# Mutating a minibinder against a helix-turn-helix regulator

The target, a helix-turn-helix transcriptional regulator from Chitinophagaceae, possibly one domain of it: MGEDKYAYELERFGKRIKKLRLDRNLRQLDLEVETGIDRTDISKIENGLKNIEFFTMVRLSYAMDVTLEELFNTPLSDED

The starting minibinder: MTFRQRVERALERKSRALAEKRAILEDPGAPEETRREAKRTIRNILFAAEFLRGYVRKHGTPEEREEFERRIEGLEREARELLRL

Modelled complex:
Amino acid sequence: MGEDKYAYELERFGKRIKKLRLDRNLRQLDLEVETGIDRTDISKIENGLKNIEFFTMVRLSYAMDVTLEELFNTPLSDED
Amino acid sequence: MTFRQRVERALERKSRALAEKRAILEDPGAPEETRREAKRTIRNILFAAEFLRGYVRKHGTPEEREEFERRIEGLEREARELLRL
């Protein structure tokens, strides 16, 4: 399916989102309150199961107080 | 968490962040890059406040909406004042 072609990148992106959230002691529900993204969609994003739009990325970055650069380049153990 | 707890947690986090950035912006010795970063955080707070207001409008009782929208407006006023420093 089309999602499978991008699964690696979605998984890596989702892991970065989760890492940034946890580093800031935020729950998924905290992100929902500040971004308007349903907690279930946040869970799907973090698990690499949902393609997201650019403005969704902007909302996540603002809620977590990170730049868009940090959203994409945050190190993960198996890529740093 | 209840609705009230969710909103209180968000307001508390944003208030604390504003206090930290006020200290930076009121320090005449703060480096320009540090001041710029502080203002970026304040603008991010203003942006997130719109979603917080939307959450409150969607899920709050009339009394909760009146209370929390007033508190969000106060937060936004403080944030805008800090951006002028």
């Amino acid at each position: 399916m089309g999602e499978d072609k991008y699964a690696y990148e979605l998984e890596r992106f989702g892991k970065r989102i989760k890492k940034l959230r946890l580093d800031r002691n935020l729950r998924q529900l905290d992100l929902e309150v500040e971004t308007g993204i349903d907690r279930t969609d946040i869970s799907k994003i973090e698990n690499g199961l949902k393609n997201i739009e650019f403005f969704t990325m902007v909302r996540l970055s603002y809620a977590m107080d990170v730049t868009l650069e940090e959203l994409f380049n945050t190190p993960l153990s198996d890529e740093d | 968490m209840t609705f009230r707890q969710r909103v209180e947690r968000a307001l508390e986090r944003k208030s604390r962040a504003l206090a930290e950035k006020r200290a930076i912006l009121e320090d005449p010795g703060a480096p320009e890059e540090t001041r710029r970063e502080a203002k970026r955080t304040i603008r991010n707070i203003l942006f997130a406040a719109e979603f917080l207001r939307g959450y409150v409008r969607k899920h709050g009782t009339p009394e909760e909406r009146e209370e929390f929208e007033r508190r969000i407006e106060g937060l936004e006023r403080e944030a805008r004042e800090l951006l002028r420093l």

The site spanned two helical stretches of the target and their adjoining loops, roughly L26 to G36 and V58 to T67. It mixed acidic groups (D30, E34, D65) with arginines (R27, R59) and nonpolar surfaces (L29, V33, Y62). The binder faced it with its N-terminus and first two helices.

All structures and binding outcomes here were predicted, not measured. Each mutant was compared with the parent sequence, meaning the best design up to that point. Mutations always refer to the binder.

## 1. K14E + R40M

With K14E + R40M, the predicted interface was far less stable. In helix 1, K14 had formed a salt bridge with target E34, while R40 in helix 2 had rested on target T67. No reliable pose emerged, but placing one acid opposite another was a plausible cause.

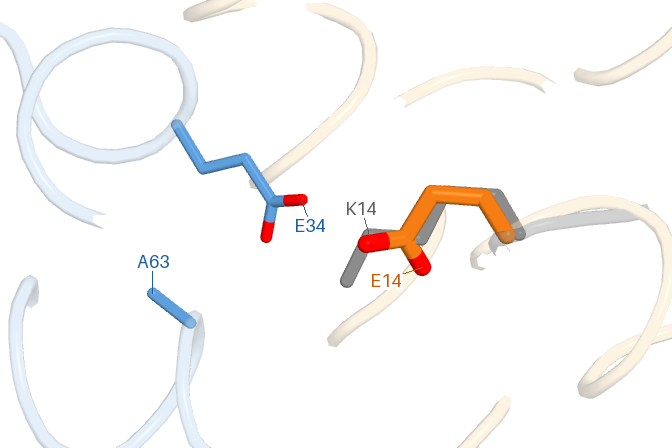
K14E overlaid on the parent pose near target E34 and A63, with the old side chain gray, the new one orange and target residues blue. The close-ups each come from a single predicted structure, whose polar contacts are dashed; the text counts only contacts that most of the models share.

## 2. R6K + A10S + K14A

R6K + A10S + K14A was predicted to make binding much worse, and left the pose uncertain. In helix 1, R6 had lain against target L29, and A10 had grazed target V33 and E34. Alanine at 14 introduced no repulsion, but could not supply the salt bridge to target E34.

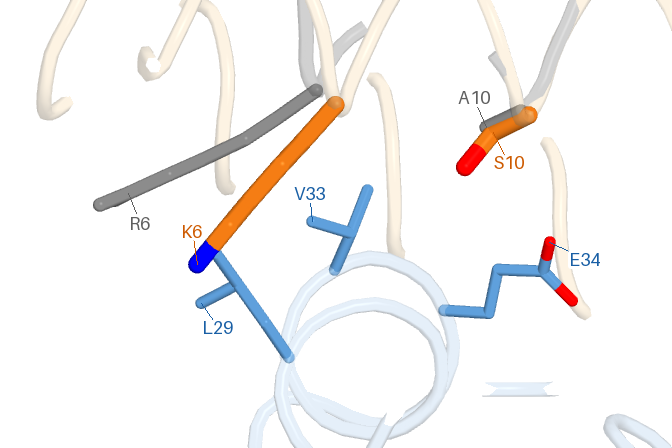
R6K and A10S overlaid on the parent pose, with target L29, V33 and E34.

## 3. R9Q + F47E + F51L

R9Q + F47E + F51L ranked far below the parent sequence in predicted binding, with no dependable pose. R9 in helix 1 had paired with target D30. In helix 2, F47 had covered target R59 and Y62, and F51 had met target E34, T35 and R59. Replacing a packed ring with a carboxylate at 47 may have been costly, since charges resist burial.

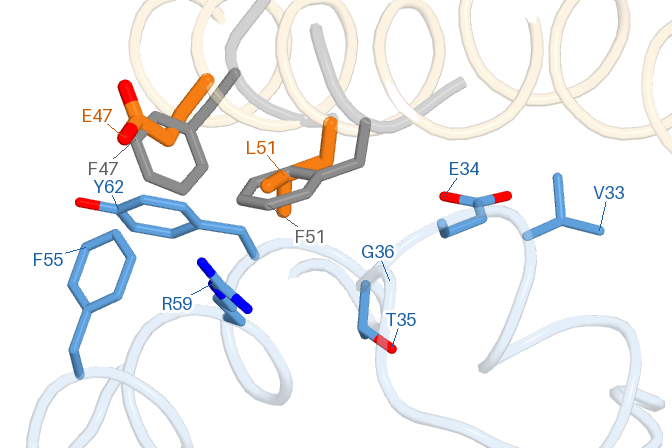
F51L and F47E beside target E34, T35, R59 and Y62.

## 4. A10R + T41R + F51D

The modelled interface was far less stable after A10R + T41R + F51D, and the binder could not be placed confidently. T41 in helix 2 had hydrogen-bonded to target D65. Two long arginines may have crowded spaces occupied by small residues, while aspartate at 51 risked repelling target E34.

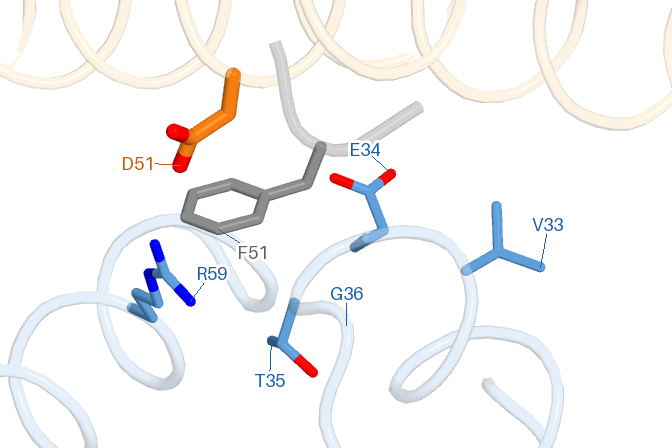
F51D with target V33, E34, T35, G36 and R59.

## 5. R9Q + N44Y + A48I

R9Q + N44Y + A48I was predicted to make the design bind far better, and this mutant became the parent sequence. R9 had bonded to the target's N25 backbone and D30, but sat near the like charge of target R27. Neutral Q9 hydrogen-bonded to that arginine instead, and binder R13 picked up the salt bridge to target D30.

In helix 2, Y44 gave up asparagine's hydrogen bond to target D65 and packed against both D65 and Y62. A48 had only brushed target E34, whereas I48 reached target E34, Y62 and A63. Reduced repulsion and fuller packing could both have contributed.

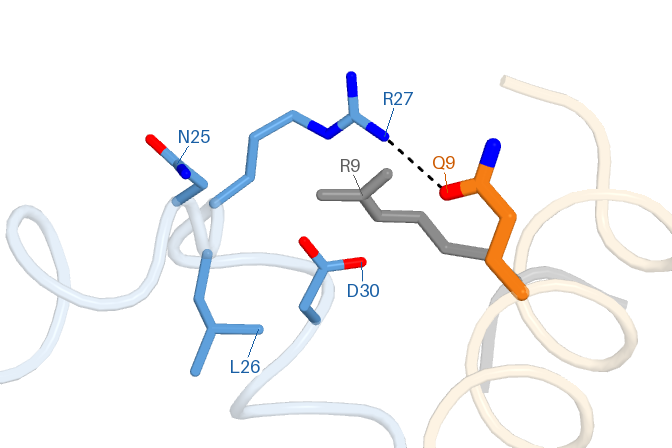
R9Q with target N25, L26, R27 and D30.

## 6. R13M + R40Y + Y55F

With R13M + R40Y + Y55F, the binder ranked far below the parent sequence in the prediction and had no trustworthy pose. R13 in helix 1 had bridged target D30 and E34, which neutral methionine could not do. The binder's R40 contact with target T67 and Y55 contact with target V33 may also have suffered.

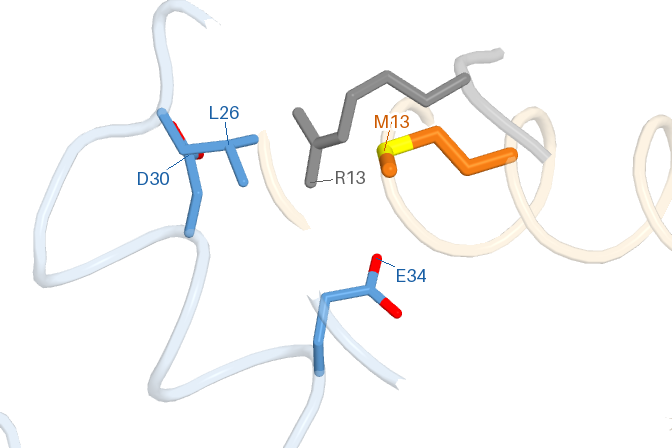
R13M with target L26, D30 and E34.

## 7. R40K + Y44N + F47V

R40K + Y44N + F47V gave a much less stable computed interface. K40 no longer held target T67, and N44 and V47 kept only target Y62, losing D65, V58 and R59 between them. Binder T41 also released target D65. The smaller side chains seemed to loosen this end of helix 2.

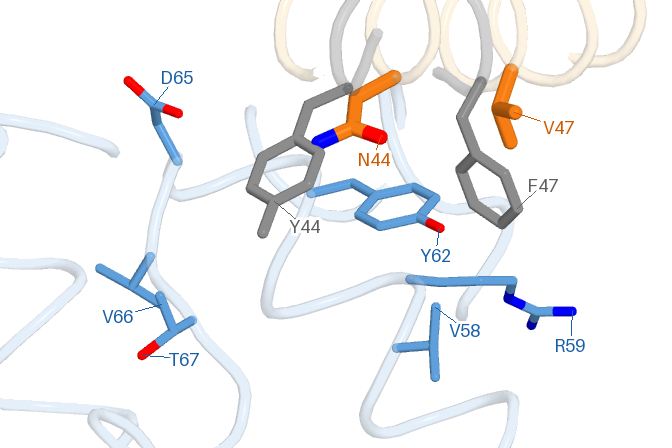
Y44N and F47V with target V58, R59, Y62 and D65.

## 8. K14A + T41R

K14A + T41R was expected to weaken binding greatly, and yielded no convincing pose. It removed both the lysine paired with target E34 and the threonine bonded to target D65. Arginine can pair with aspartate, but it may have been too long for this spot.

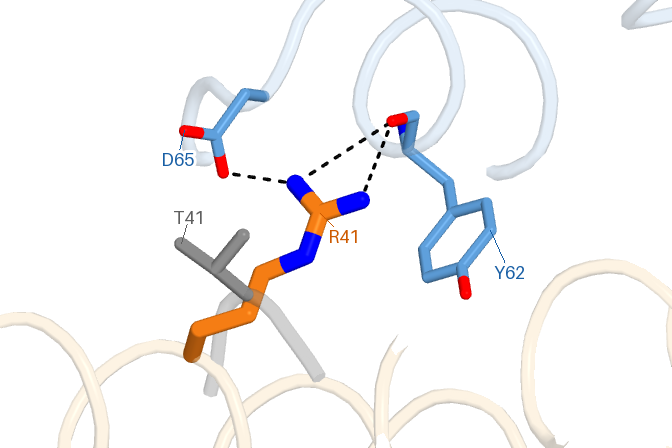
T41R with target Y62 and D65.

## 9. R6Y + F51Y

R6Y + F51Y placed the binder far below the parent sequence in predicted binding, without a settled pose. R6 had touched target L29, and F51 target T35 and R59. A bulky ring at 6 or an added hydroxyl at 51 might have fitted poorly, but the old contacts could not tell which.

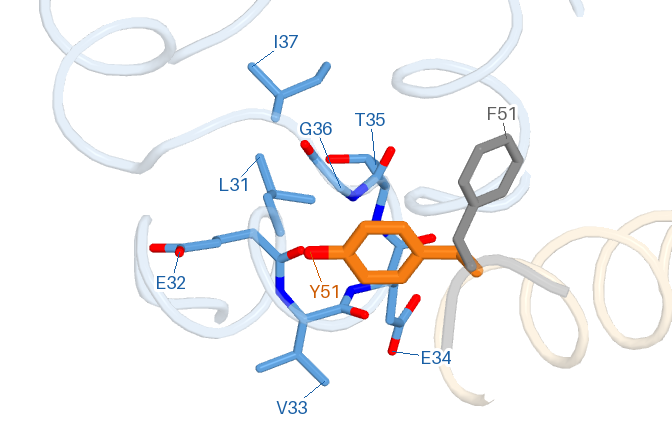
F51Y overlaid on the parent pose, with target L31 through I37.

## 10. M1D + Y44I + F47Y

After M1D + Y44I + F47Y, the modelled interface was far less stable. At the N-terminus, D1 added a salt bridge to methionine's packing on target R27, though it also approached the acidic target D30. I44 lost target D65 and Y47 lost target V58. Binder R40 and T41 let go of target T67 and D65, a loss that probably outweighed the new charge pair.

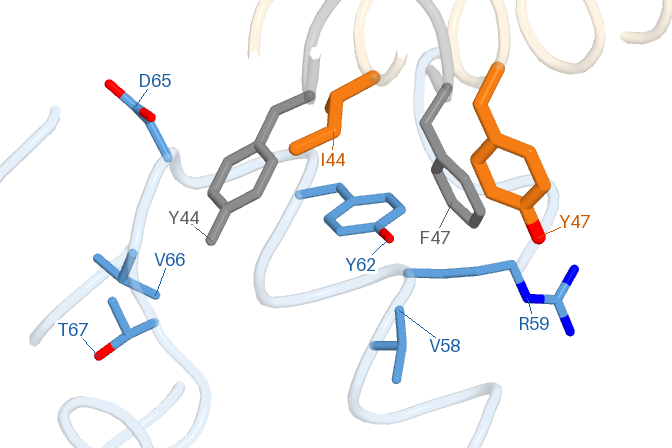
F47Y and Y44I with target V58, R59, Y62 and D65.

## 11. Q9R + Y44N

Q9R + Y44N was predicted to make binding worse. These reversions restored the bonds from binder R9 to target N25 and D30, and from N44 to target D65, while binder R13 lost target D30. Since I48 remained, it apparently could not deliver the whole gain of mutant 5 alone.

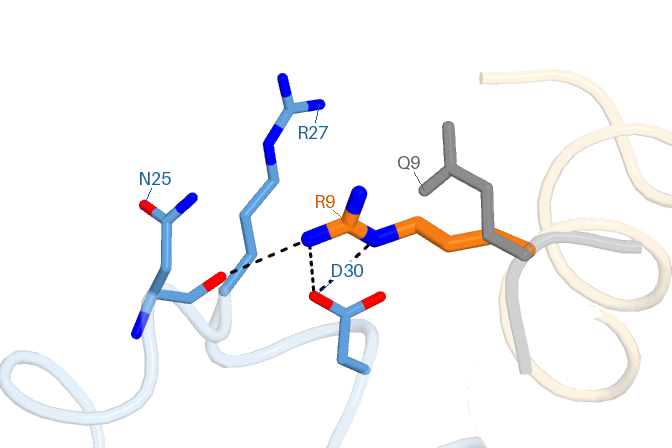
Q9R with target N25, R27 and D30.

## 12. K14E + F47M + F51M

K14E + F47M + F51M fell far below the parent sequence in predicted binding, and its pose was unresolved. An acid again replaced the lysine facing target E34. The methionines stayed hydrophobic, but their flexible chains may have covered target T35, R59 and Y62 less well than the rings had.

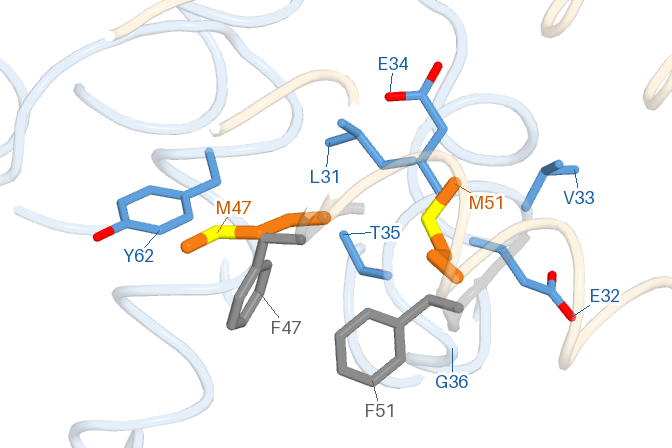
F51M and F47M overlaid on the parent pose, with target E34, T35 and Y62.

## 13. Y44N + F47K + I48S

The computed interface was far less stable with Y44N + F47K + I48S, and no clear pose survived. All three original side chains had packed around target Y62. Their polar replacements probably dismantled that cluster, and lysine at 47 risked repelling target R59.

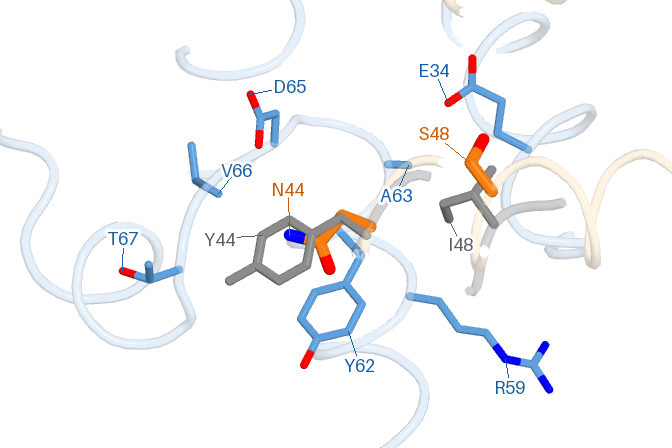
Y44N and I48S overlaid on the parent pose, with target E34, Y62, A63 and D65.

## 14. A10T + L52R

A10T + L52R left predicted binding about the same, so the parent sequence was kept. T10 packed more fully on target V33 and E34. In helix 2, L52 had skimmed target V33, whereas R52 formed a salt bridge with target E34. However, binder R13 lost its bridge to that glutamate and F47 lost target R59, so gains and losses may have cancelled.

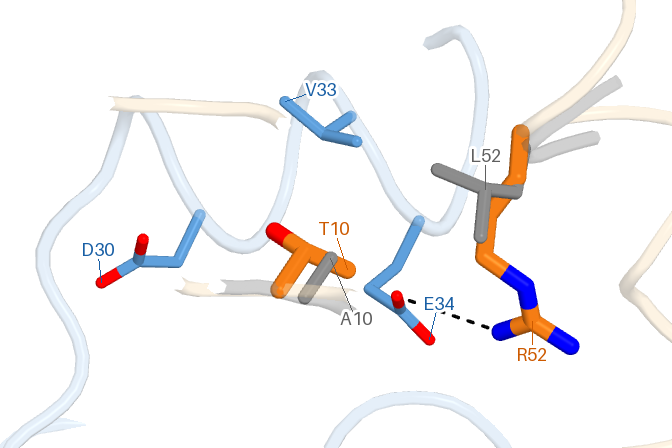
A10T and L52R with target D30, V33 and E34.

## 15. M1D + F51I

With M1D + F51I, the binder ranked alongside the parent sequence in the prediction, and was not carried forward. D1 exchanged packing on target R27 for a salt bridge. I51 kept target T35 and gained E34 but lost R59, suggesting that a branched hydrophobe could stand in for the ring, at least alongside D1.

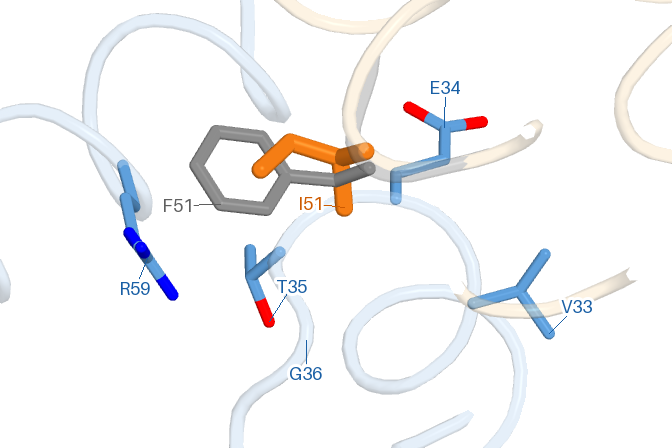
F51I with target V33, E34, T35, G36 and R59.

## 16. M1K + Y44I

M1K + Y44I made the predicted interface far less stable and the pose unreliable. Lysine put a positive charge where methionine had touched target R27. Isoleucine at 44 had already lost target D65 in mutant 10, so either mutation could have been responsible.

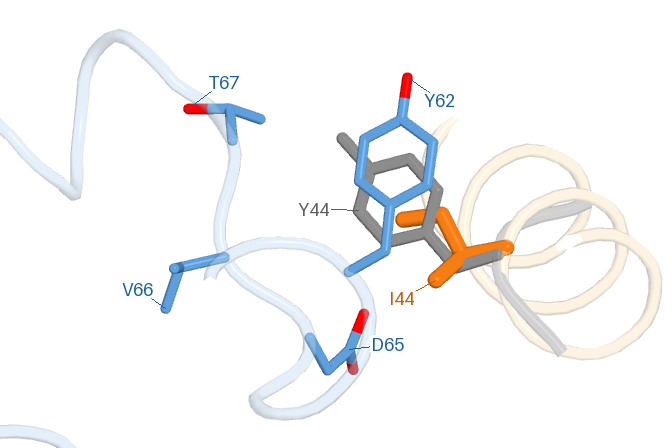
Y44I overlaid on the parent pose, with target Y62, D65, V66 and T67.

## 17. Y44K + L52I + Y55N

Y44K + L52I + Y55N was predicted to make the design bind much worse. I52 packed on target V33 and E34, and N55 added a hydrogen bond to the target's E32 backbone. But K44 touched only target Y62, forming no salt bridge with D65, and binder R40 and T41 again detached. The contacts around target D65 and T67 appeared to matter more than those gained.

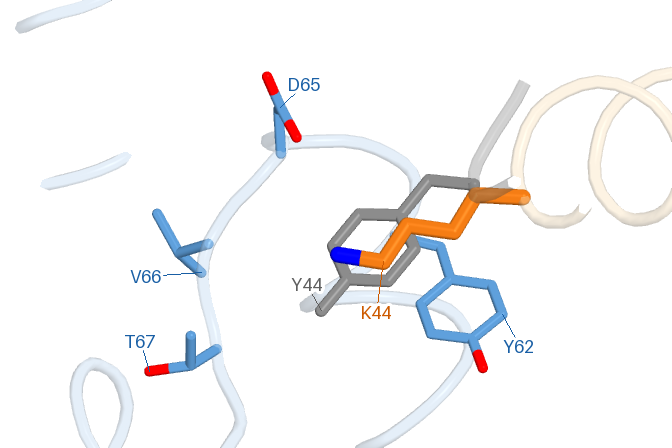
Y44K with target Y62, D65, V66 and T67.

## 18. M1D + I48T

M1D + I48T ranked above the parent sequence in predicted binding and replaced it. D1 again formed a salt bridge with target R27. T48 retained isoleucine's packing on target Y62 and A63, while its hydroxyl allowed a hydrogen bond to target E34. Threonine plausibly suited this half-polar spot, although neither mutation was tested alone.

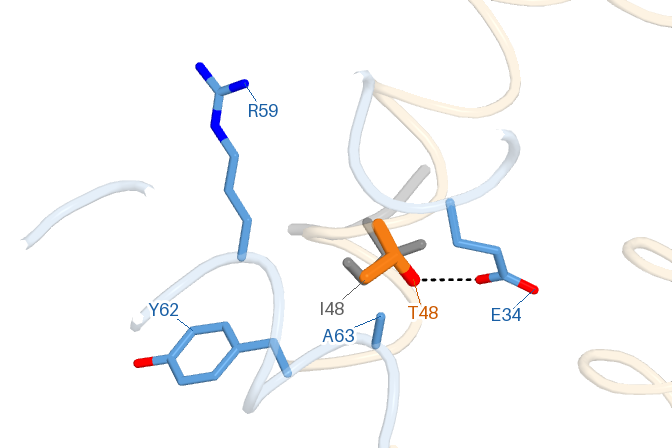
I48T with target E34, R59, Y62 and A63.

## 19. A10V + R13L + Y44F

With A10V + R13L + Y44F, the modelled interface was less stable, and the parent sequence stayed. V10 packed on target V33 and E34, F44 held target Y62 and D65 and added V66, and binder R40 gained a salt bridge to target E70. Yet L13 barely reached target L26 and lost both bridges to target D30 and E34, while binder Q9 released target R27. Extra contacts evidently did not repay these polar losses.

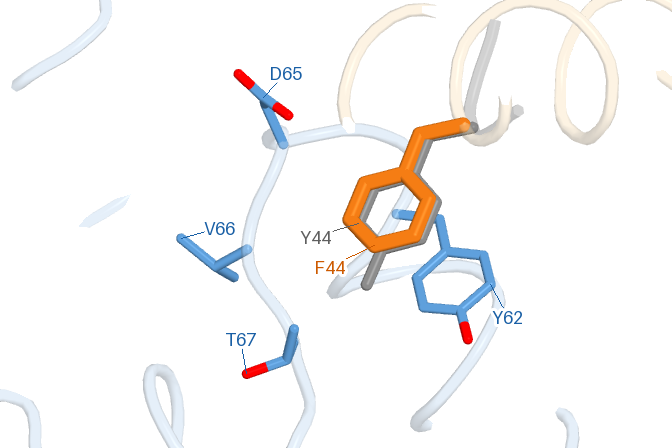
Y44F with target Y62, D65, V66 and T67.

## The final design and what the target favored

The best design was mutant 18, which carried M1D + R9Q + N44Y + A48T relative to the start. It had a confidently modelled interface and far better predicted binding than the starting design.

Its sequence: DTFRQRVEQALERKSRALAEKRAILEDPGAPEETRREAKRTIRYILFTAEFLRGYVRKHGTPEEREEFERRIEGLEREARELLRL

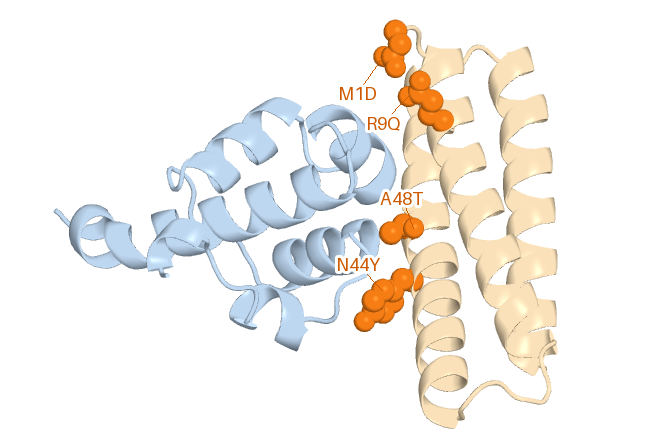
The final complex, with the target pale blue, the binder pale orange and side chains that differed from the start as orange spheres.

Because mutations always came in groups, the preferences at single positions were inferences. On helix 1, the predictions favored positive side chains at 13 and 14, facing target D30 and E34; every mutant that replaced either fared worse. Near target R27, they favored an acid at binder position 1 and a neutral hydrogen-bonding residue at 9.

On helix 2, they favored aromatic rings at 44 and 47 around target Y62, and threonine at 48 to combine packing with a hydrogen bond to target E34. Position 51 suited a hydrophobe, either phenylalanine or isoleucine, while binder T41 and R40 held target D65 and T67. The predictions argued against acids facing target E34, positive charges beside target R27, charged residues in the cluster around target Y62, and added contacts that came at the expense of the grip on target D65.